The starting design was an 83-residue minibinder that laid its first and third helices against a putative Se/S carrier protein-like domain-containing protein from Bombilactobacillus mellifer.

Target sequence: MGNDFGLVVFDSTHAAIQTQTLFEQAQLKNRMLTTPGNLSAGCGLSIYFDLADLAQITRLLQQQQVTYRALYQVHKDGLHSQYQLIKNEVRG

Starting design: GEESSEERAEIDREVQRIVKEFDKIQDKDPGELDEDDKRLLRRLIRRLRRLVRRSGSKLIRAYLRTVKKFYKDQGWSDEEEED

Backbone model:
């Protein structure tokens, strides 16, 4: 896992698992984890993905009309994680 | 009705606990997984199987397959797979 990666955040267990299944079918690197508390106050799941795949992942989520809360770029610098919002829920 | 809603919430909470425990195992370097990790992962697989039986969820079954694939990728032989 590199120091820079993508994270898609969900409010729904079903949406998270649905997305992981889609990523696996597309042979995309993925790893499910519980959403960091600073990103969500509710219970939720997130999926880490490779930033090199961002365009493909964004298109797949749109094409399959997956409901998600947000997409982030995460930069880890040792003890710190910096989150940069790429896209807010859905609607486009 | 309402019992179904509470049962669904329990199942979601269990899935989240399993995800959290599995994440800690995945965070280790390859080759640093030991017999305790193997035992824990087998326990997670059994808990997921129970959740699949209780819920009938095809999505939870898909996640179970993901966890089992990780187990197999470690090169571990598992006599219980025959069950």
């Amino acid at each position: 896992m590199g120091n820079d990666f993508g994270l898609v955040v969900f409010d729904s267990t079903h949406a998270a698992i649905q997305t992981q299944t889609l990523f696996e079918q597309a042979q995309l690197k993925n790893r499910m984890l519980t959403t960091p508390g600073n990103l969500s106050a509710g219970c939720g799941l997130s999926i880490y993905f490779d930033l090199a795949d961002l365009a493909q992942i964004t298109r797949l989520l749109q094409q399959q009309q997956v409901t998600y809360r947000a997409l982030y770029q995460v930069h880890k610098d040792g003890l710190h994680s910096q989150y940069q919002l790429i896209k807010n829920e859905v609607r486009g | 009705g309402e019992e179904s809603s509470e049962e669904r919430a329990e199942i979601d909470r269990e899935v989240q606990r399993i995800v959290k425990e599995f994440d800690k195992i995945q965070d280790k370097d390859p080759g640093e997984l030991d017999e305790d990790d193997k035992r824990l992962l087998r326990r997670l697989i059994r808990r997921l199987r129970r959740l699949v039986r209780r819920s009938g969820s095809k999505l939870i079954r898909a996640y179970l397959r993901t966890v089992k694939k990780f187990y197999k990728d470690q090169g571990w032989s598992d006599e219980e797979e025959e069950d």

On the binder's helix 1, V15 and Q16 sat near target T13, C43 and L45, V19 rested on a hydrophobic patch of the target's strands, and D23, Q26 and D27 gathered around target R31. Helix 3 set L59, Y63 and T66 along a target helix, from H14 to E24. All structures and effects here came from predicting complexes and comparing their interfaces, with nothing measured.

The first variant, V19L+L59T, changed the valine against target M32, L33 and L45 and the leucine against target H14, I17 and Q18. It was predicted to bind far worse than the start. No reliable placement emerged. Leucine may have crowded the strand patch, or threonine may have covered too little of the helix.

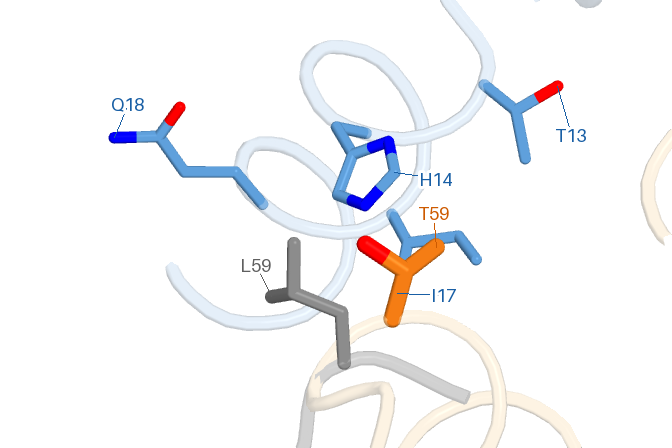
L59T overlaid on the earlier pose near target T13, H14, I17 and Q18, with the old side chain gray, the new one orange and target residues blue. Each close-up shows one of several predicted models, with close polar atoms joined by dashes; the text counts only contacts that most of the models share.

In D23E+Y63L, the original aspartate had a salt bridge and a backbone hydrogen bond with target R31 and touched L33, while the tyrosine leaned on target I17. The result was a large predicted loss, with no trustworthy pose. Glutamate retains the charge, so its extra length or the removal of the aromatic ring may have been responsible.

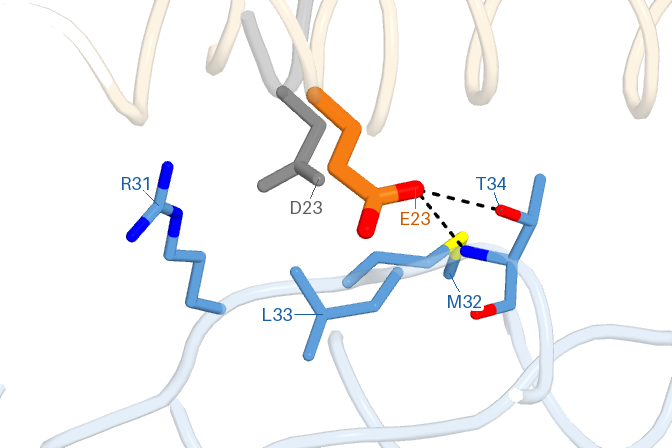
D23E beside target R31, M32, L33 and T34.

D27E+L59V lengthened another acid paired with target R31 and shortened the leucine on target H14, I17 and Q18. Predicted affinity stayed about level, and the start remained the running best. Binder E27 only grazed R31, binder D23 lost its backbone hydrogen bond, and the valine still reached H14 and I17. Some loosening at these sites appeared tolerable.

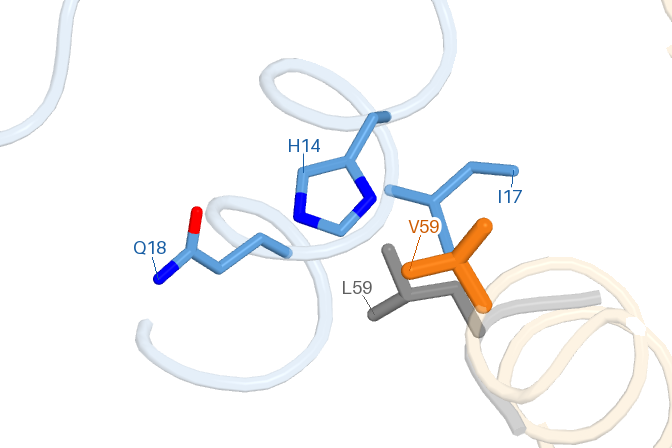
L59V with target H14, I17 and Q18.

Q16N+Q26R replaced glutamines that lay against target C43 and L45 and against target R31, respectively. The modelled interface deteriorated. The asparagine kept L45 and hydrogen-bonded to the backbone of C43. The arginine made a backbone hydrogen bond with R31 but brought like charges together, and that repulsion may have outweighed the new bonds.

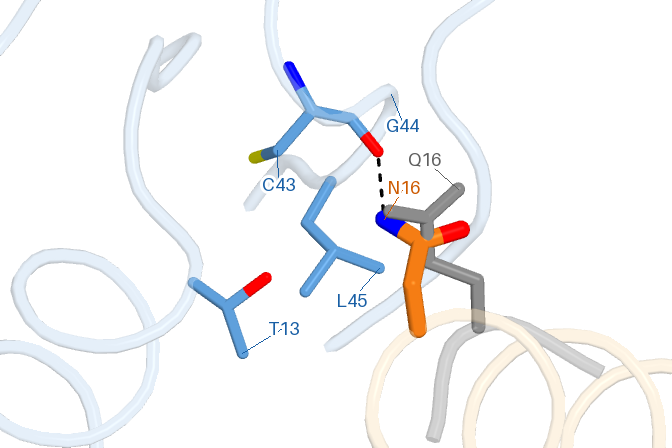
Q16N among target T13, C43, G44 and L45.

Q16R+D23I altered the glutamine on target C43 and L45 and the aspartate bonded to target R31. This variant was expected to be a much weaker binder. The arginine touched target T13 and bonded to the backbone of C43, and the isoleucine met target M32 and L33. However, the aspartate's salt bridge was gone, binder Q26 left R31, and binder V19 lost M32 and L33, suggesting that helix 1 was poorly seated.

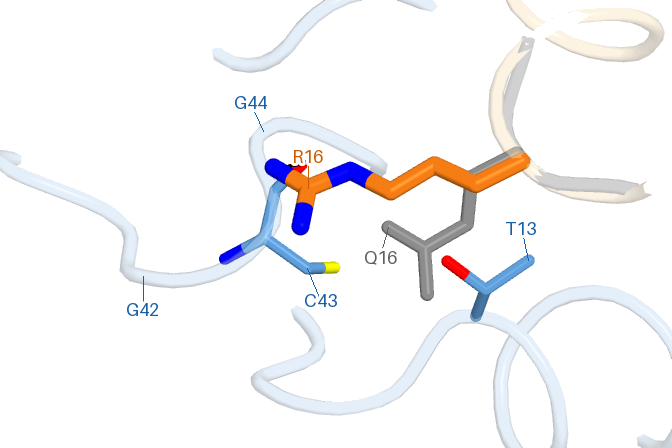
Q16R near target T13, G42, C43 and G44, with the old binder overlaid on the new pose.

Next, Q26R+L59W exchanged the glutamine beside target R31 and the leucine on target H14, I17 and Q18. Predicted affinity decreased sharply, and the binder could not be placed with confidence. Repulsion from R31 and the bulk of tryptophan were both plausible causes.

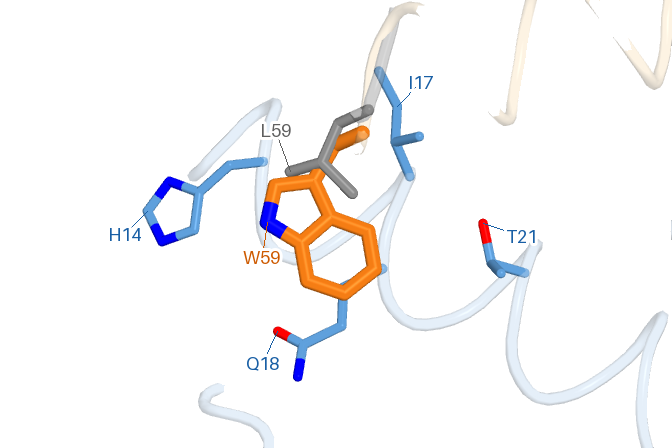
L59W beside target H14, I17, Q18 and T21.

V19Q+K20Y changed the valine on target M32, L33 and L45 and a lysine that only brushed target T34. A large predicted loss followed, with the binder in a different pose. The glutamine touched L33 and hydrogen-bonded to the side chain and backbone of T34, while the tyrosine found no lasting partner. Polar bonds seemed a poor exchange for valine's hydrophobic fit.

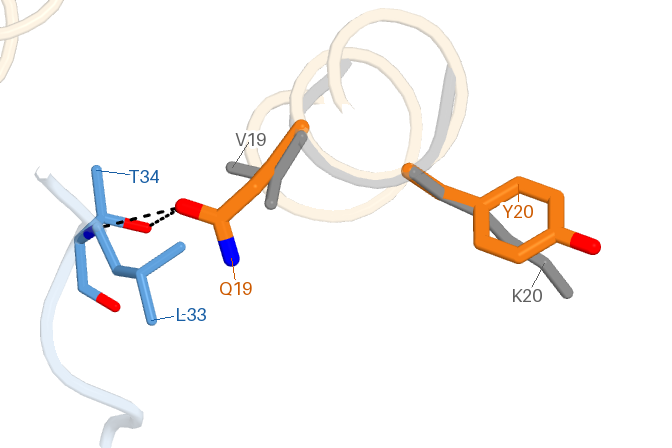
V19Q+K20Y near target L33 and T34, with the old binder overlaid on the new pose.

L59H+T66K acted on helix 3, where the leucine covered target H14, I17 and Q18 and the threonine hydrogen-bonded to target E24. It was predicted to bind better and became the running best. The histidine lay against target I17, Q18 and T21, hydrogen-bonding to T21, and binder I60 also reached I17. The lysine formed a salt bridge with E24 and bonded to the side chain and backbone of target N30. Its length and charge probably suited this polar site, although neither substitution was tested alone.

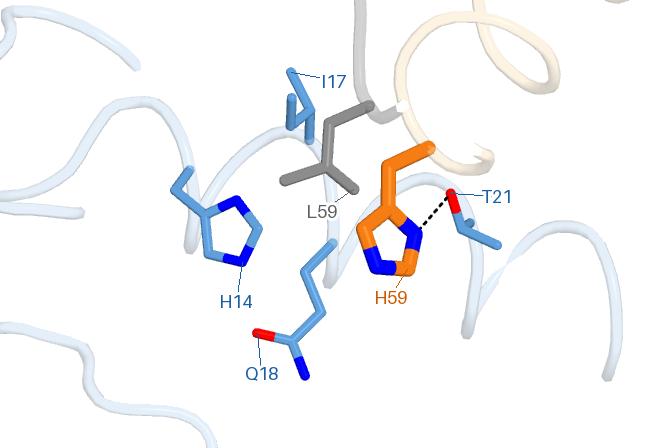
L59H with target H14, I17, Q18 and T21.

On that background, D23I+K69R replaced an aspartate that now only rested on target L33 and a lysine with no steady target contact. Predicted affinity decreased. The isoleucine spread over target M32, L33 and T34, and the arginine stayed unengaged. Despite some new contacts elsewhere, binder Q16 lost target L45 and binder V19 lost M32, so the isoleucine's packing may have come at its neighbours' expense.

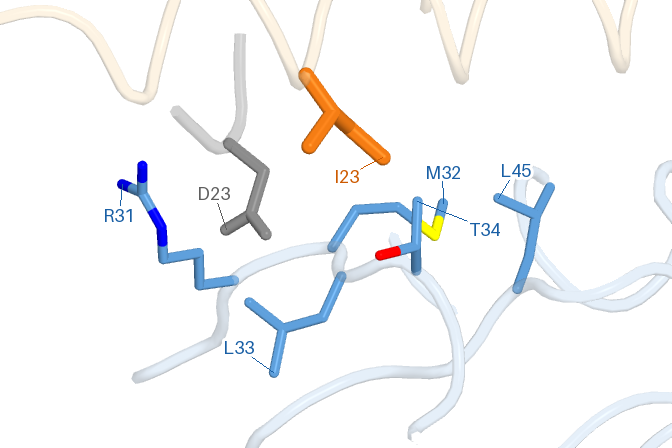
D23I among target R31, M32, L33, T34 and L45.

V19L+Y63T enlarged the valine on the strand patch and shrank the tyrosine, which by now lay on target M32. The modelled interface deteriorated badly, leaving no dependable pose. Both variants containing V19L had fared this way, hinting at limited room, though each carried another substitution that could have been responsible.

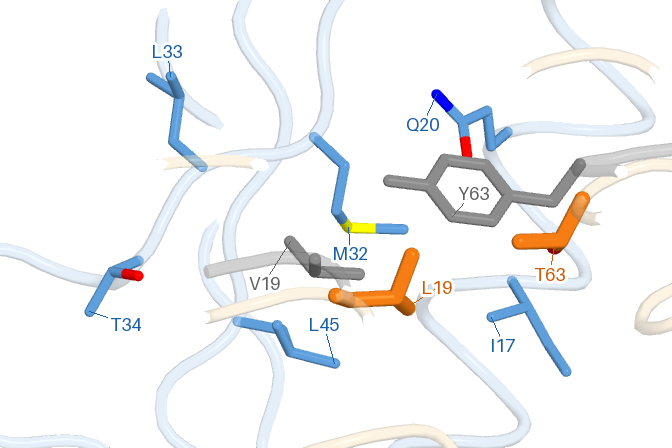
V19L+Y63T with target I17, Q20, M32, L33, T34 and L45.

V15L+K69R changed the valine touching target T13 and the lysine that lacked a steady partner. This gave a predicted gain, and both substitutions joined H59 and K66 in the running best. The leucine reached target I17, and binder K66 added packing against target E24. Since the arginine still made no lasting contact, the longer hydrophobic side chain at binder position 15 was the likelier, though unproven, explanation.

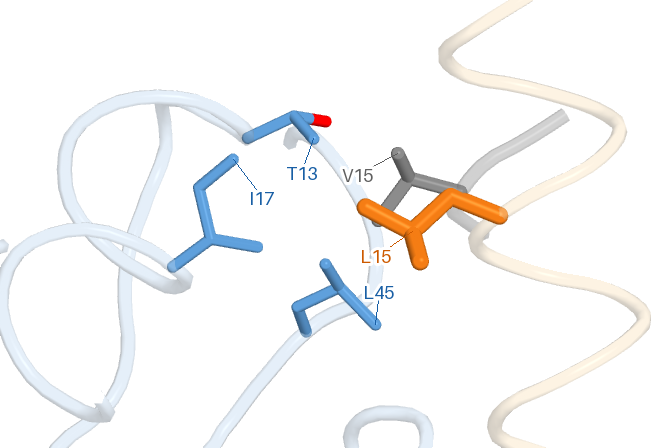
V15L near target T13, I17 and L45.

Y63A+E80V removed the ring then resting on target Q20 and M32, along with a loop glutamate that had no stable target contact. The variant was predicted to bind far worse, and its placement was uncertain. Alanine probably left a gap where the ring had spanned the target's helix and strand, although an effect of the loop substitution could not be excluded.

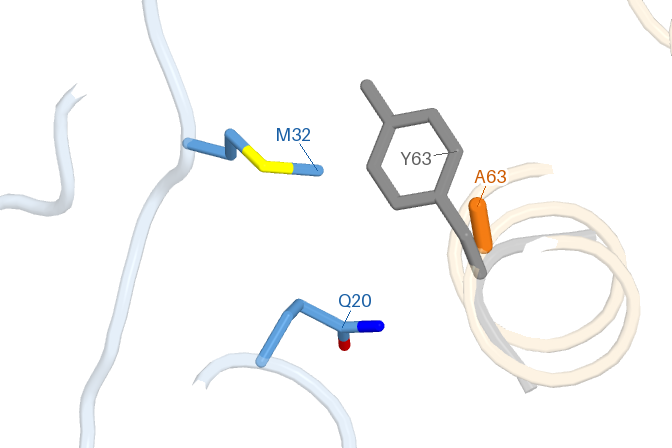
Y63A overlaid on the earlier pose beside target Q20 and M32.

Q16R+K66R replaced the glutamine then bonded to target T13 and touching L45, and the lysine engaging target E24 and N30. Predicted affinity fell steeply. Binder R66 preserved the salt bridge and hydrogen bonds, but binder R16 kept only L45. Binder A62 and Y63 also lost target T21 and M32, respectively, so the larger side chains may have hindered close packing.

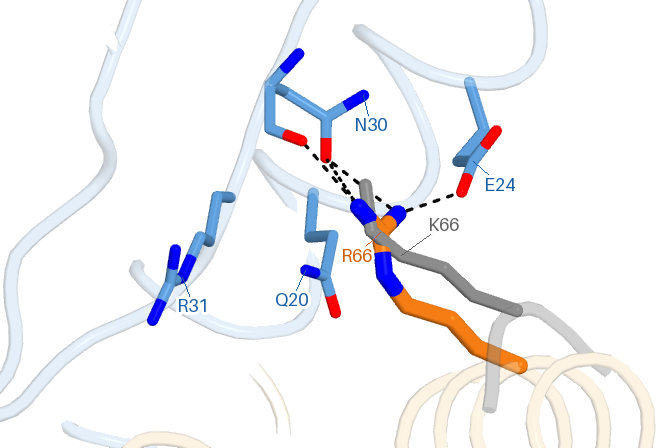
K66R with target Q20, E24, N30 and R31.

In D12E+H59Y, the aspartate had touched target T13, and the histidine had lain on target I17 and Q18 while bonding to T21. Predicted binding was essentially unchanged, so the running best stood. The glutamate still touched T13. The tyrosine kept the histidine's packing and added target H14, which perhaps offset the missing hydrogen bond.

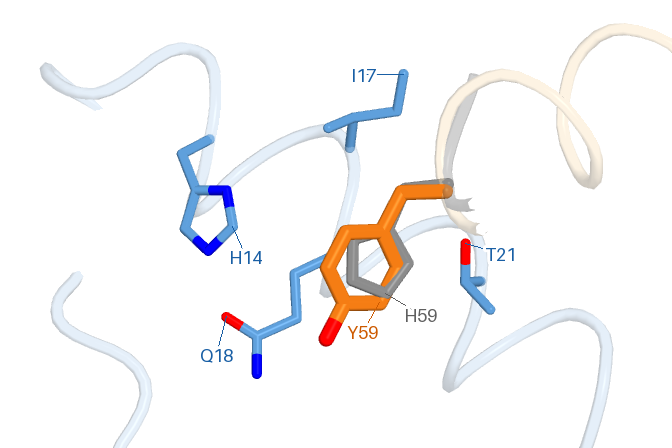
H59Y beside target H14, I17, Q18 and T21.

D23P+A62F changed the aspartate, which in the running best again bonded to target R31 and touched L33, and the alanine against target T21. The predicted loss was large. In a shifted pose, the proline scarcely reached target M32, and the phenylalanine touched T21 while binder H59 lost its bond there. Proline tends to disrupt helices, and the bulky ring may have added to the displacement.

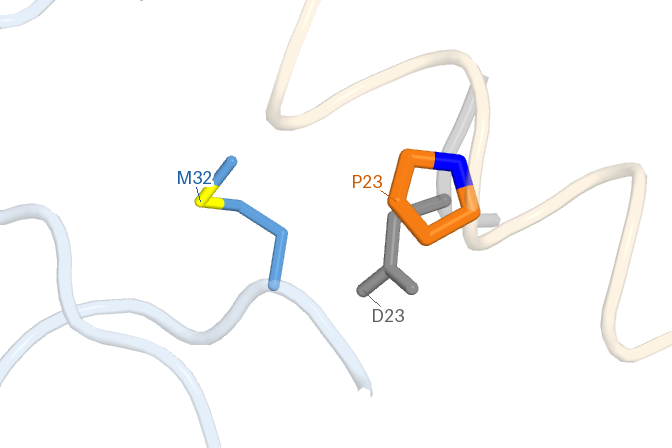
D23P near target M32, with the old binder overlaid on the new pose.

D23E+Q26H altered the aspartate and glutamine that both met target R31. It was expected to be a weaker binder. The pose moved, leaving the glutamate on target M32 and the histidine without a steady partner. Binder D12 gained hydrogen bonds to target T13 and H14, apparently too little to make up for the lost R31 contacts and looser packing at binder V19 and H59.

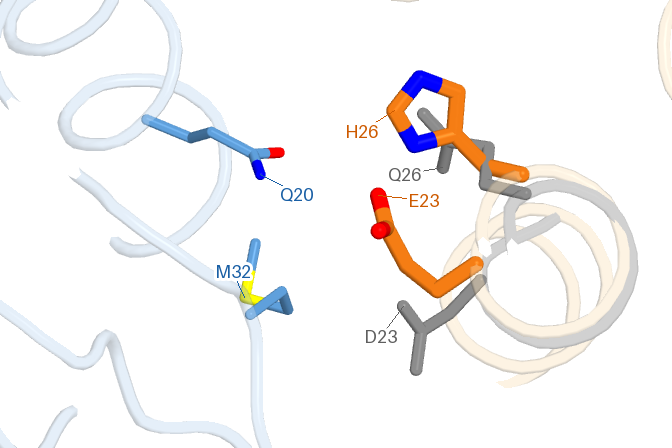
D23E+Q26H near target Q20 and M32, with the old binder overlaid on the new pose.

D23I+A62V exchanged the aspartate on target R31 and L33 and the alanine on target T21. Predicted affinity held about steady, and the variant was not carried forward. The binder shifted, with the isoleucine taking over target M32 and L33 from binder V19, and the new valine touching T21. Added contacts with target T13 may have compensated, but the contacts did not clearly explain why D23I fared better in this pairing.

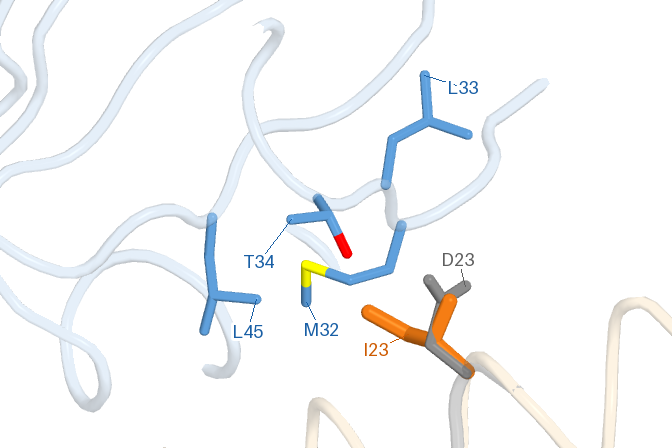
D23I near target M32, L33, T34 and L45, with the old binder overlaid on the new pose.

D23S+Y63M replaced the aspartate paired with target R31 and the tyrosine on target Q20 and M32. The modelled interface deteriorated. Serine hydrogen-bonded to R31 without a salt bridge, methionine retained only M32, and binder A62 lost target T21. Each replacement seemed to do only part of its predecessor's job.

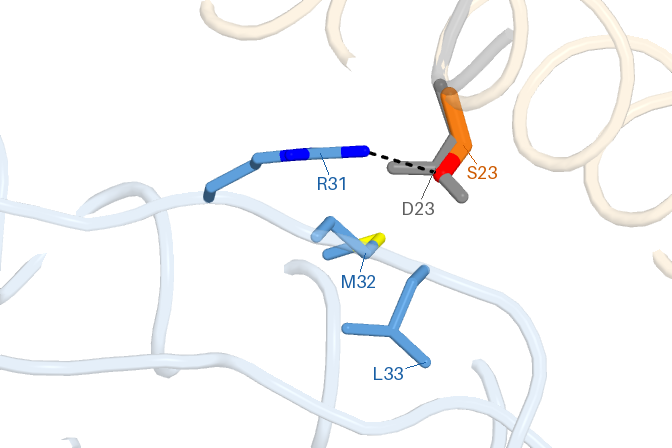
D23S beside target R31, M32 and L33.

The best design overall carried V15L+L59H+T66K+K69R. It had a confidently modelled interface and was predicted to bind far better than the start.

Final design: GEESSEERAEIDRELQRIVKEFDKIQDKDPGELDEDDKRLLRRLIRRLRRLVRRSGSKHIRAYLRKVKRFYKDQGWSDEEEED

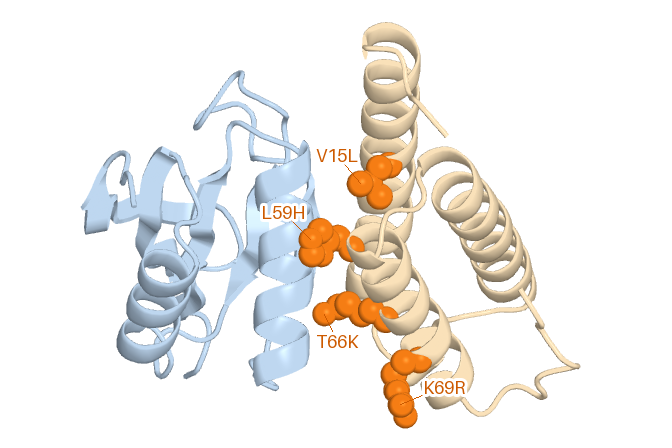
The whole final complex, with the target pale blue, the binder pale orange and side chains that differ from the start as orange spheres.

Although paired substitutions left individual contributions uncertain, the predictions favored a hydrophobic centre flanked by complementary charges. The centre had valine at binder position 19 on target M32, L33 and L45, leucine at 15 and isoleucine at 60 on target I17, and tyrosine at 63 across target Q20 and M32. Around it, they favored lysine at binder position 66 for target E24 and N30, histidine or tyrosine at 59 along the target helix, and glutamine at 16 between target T13 and L45. Target R31 was well served by binder aspartates at 23 and 27 with a neutral glutamine at 26, though isoleucine at 23 and glutamate at 27 were each tolerated in one pairing. The predictions argued against a larger or polar residue at binder position 19, loss of the ring at 63, arginine at 16 or 26, and proline at 23, with thinner evidence against tryptophan at 59 and phenylalanine at 62.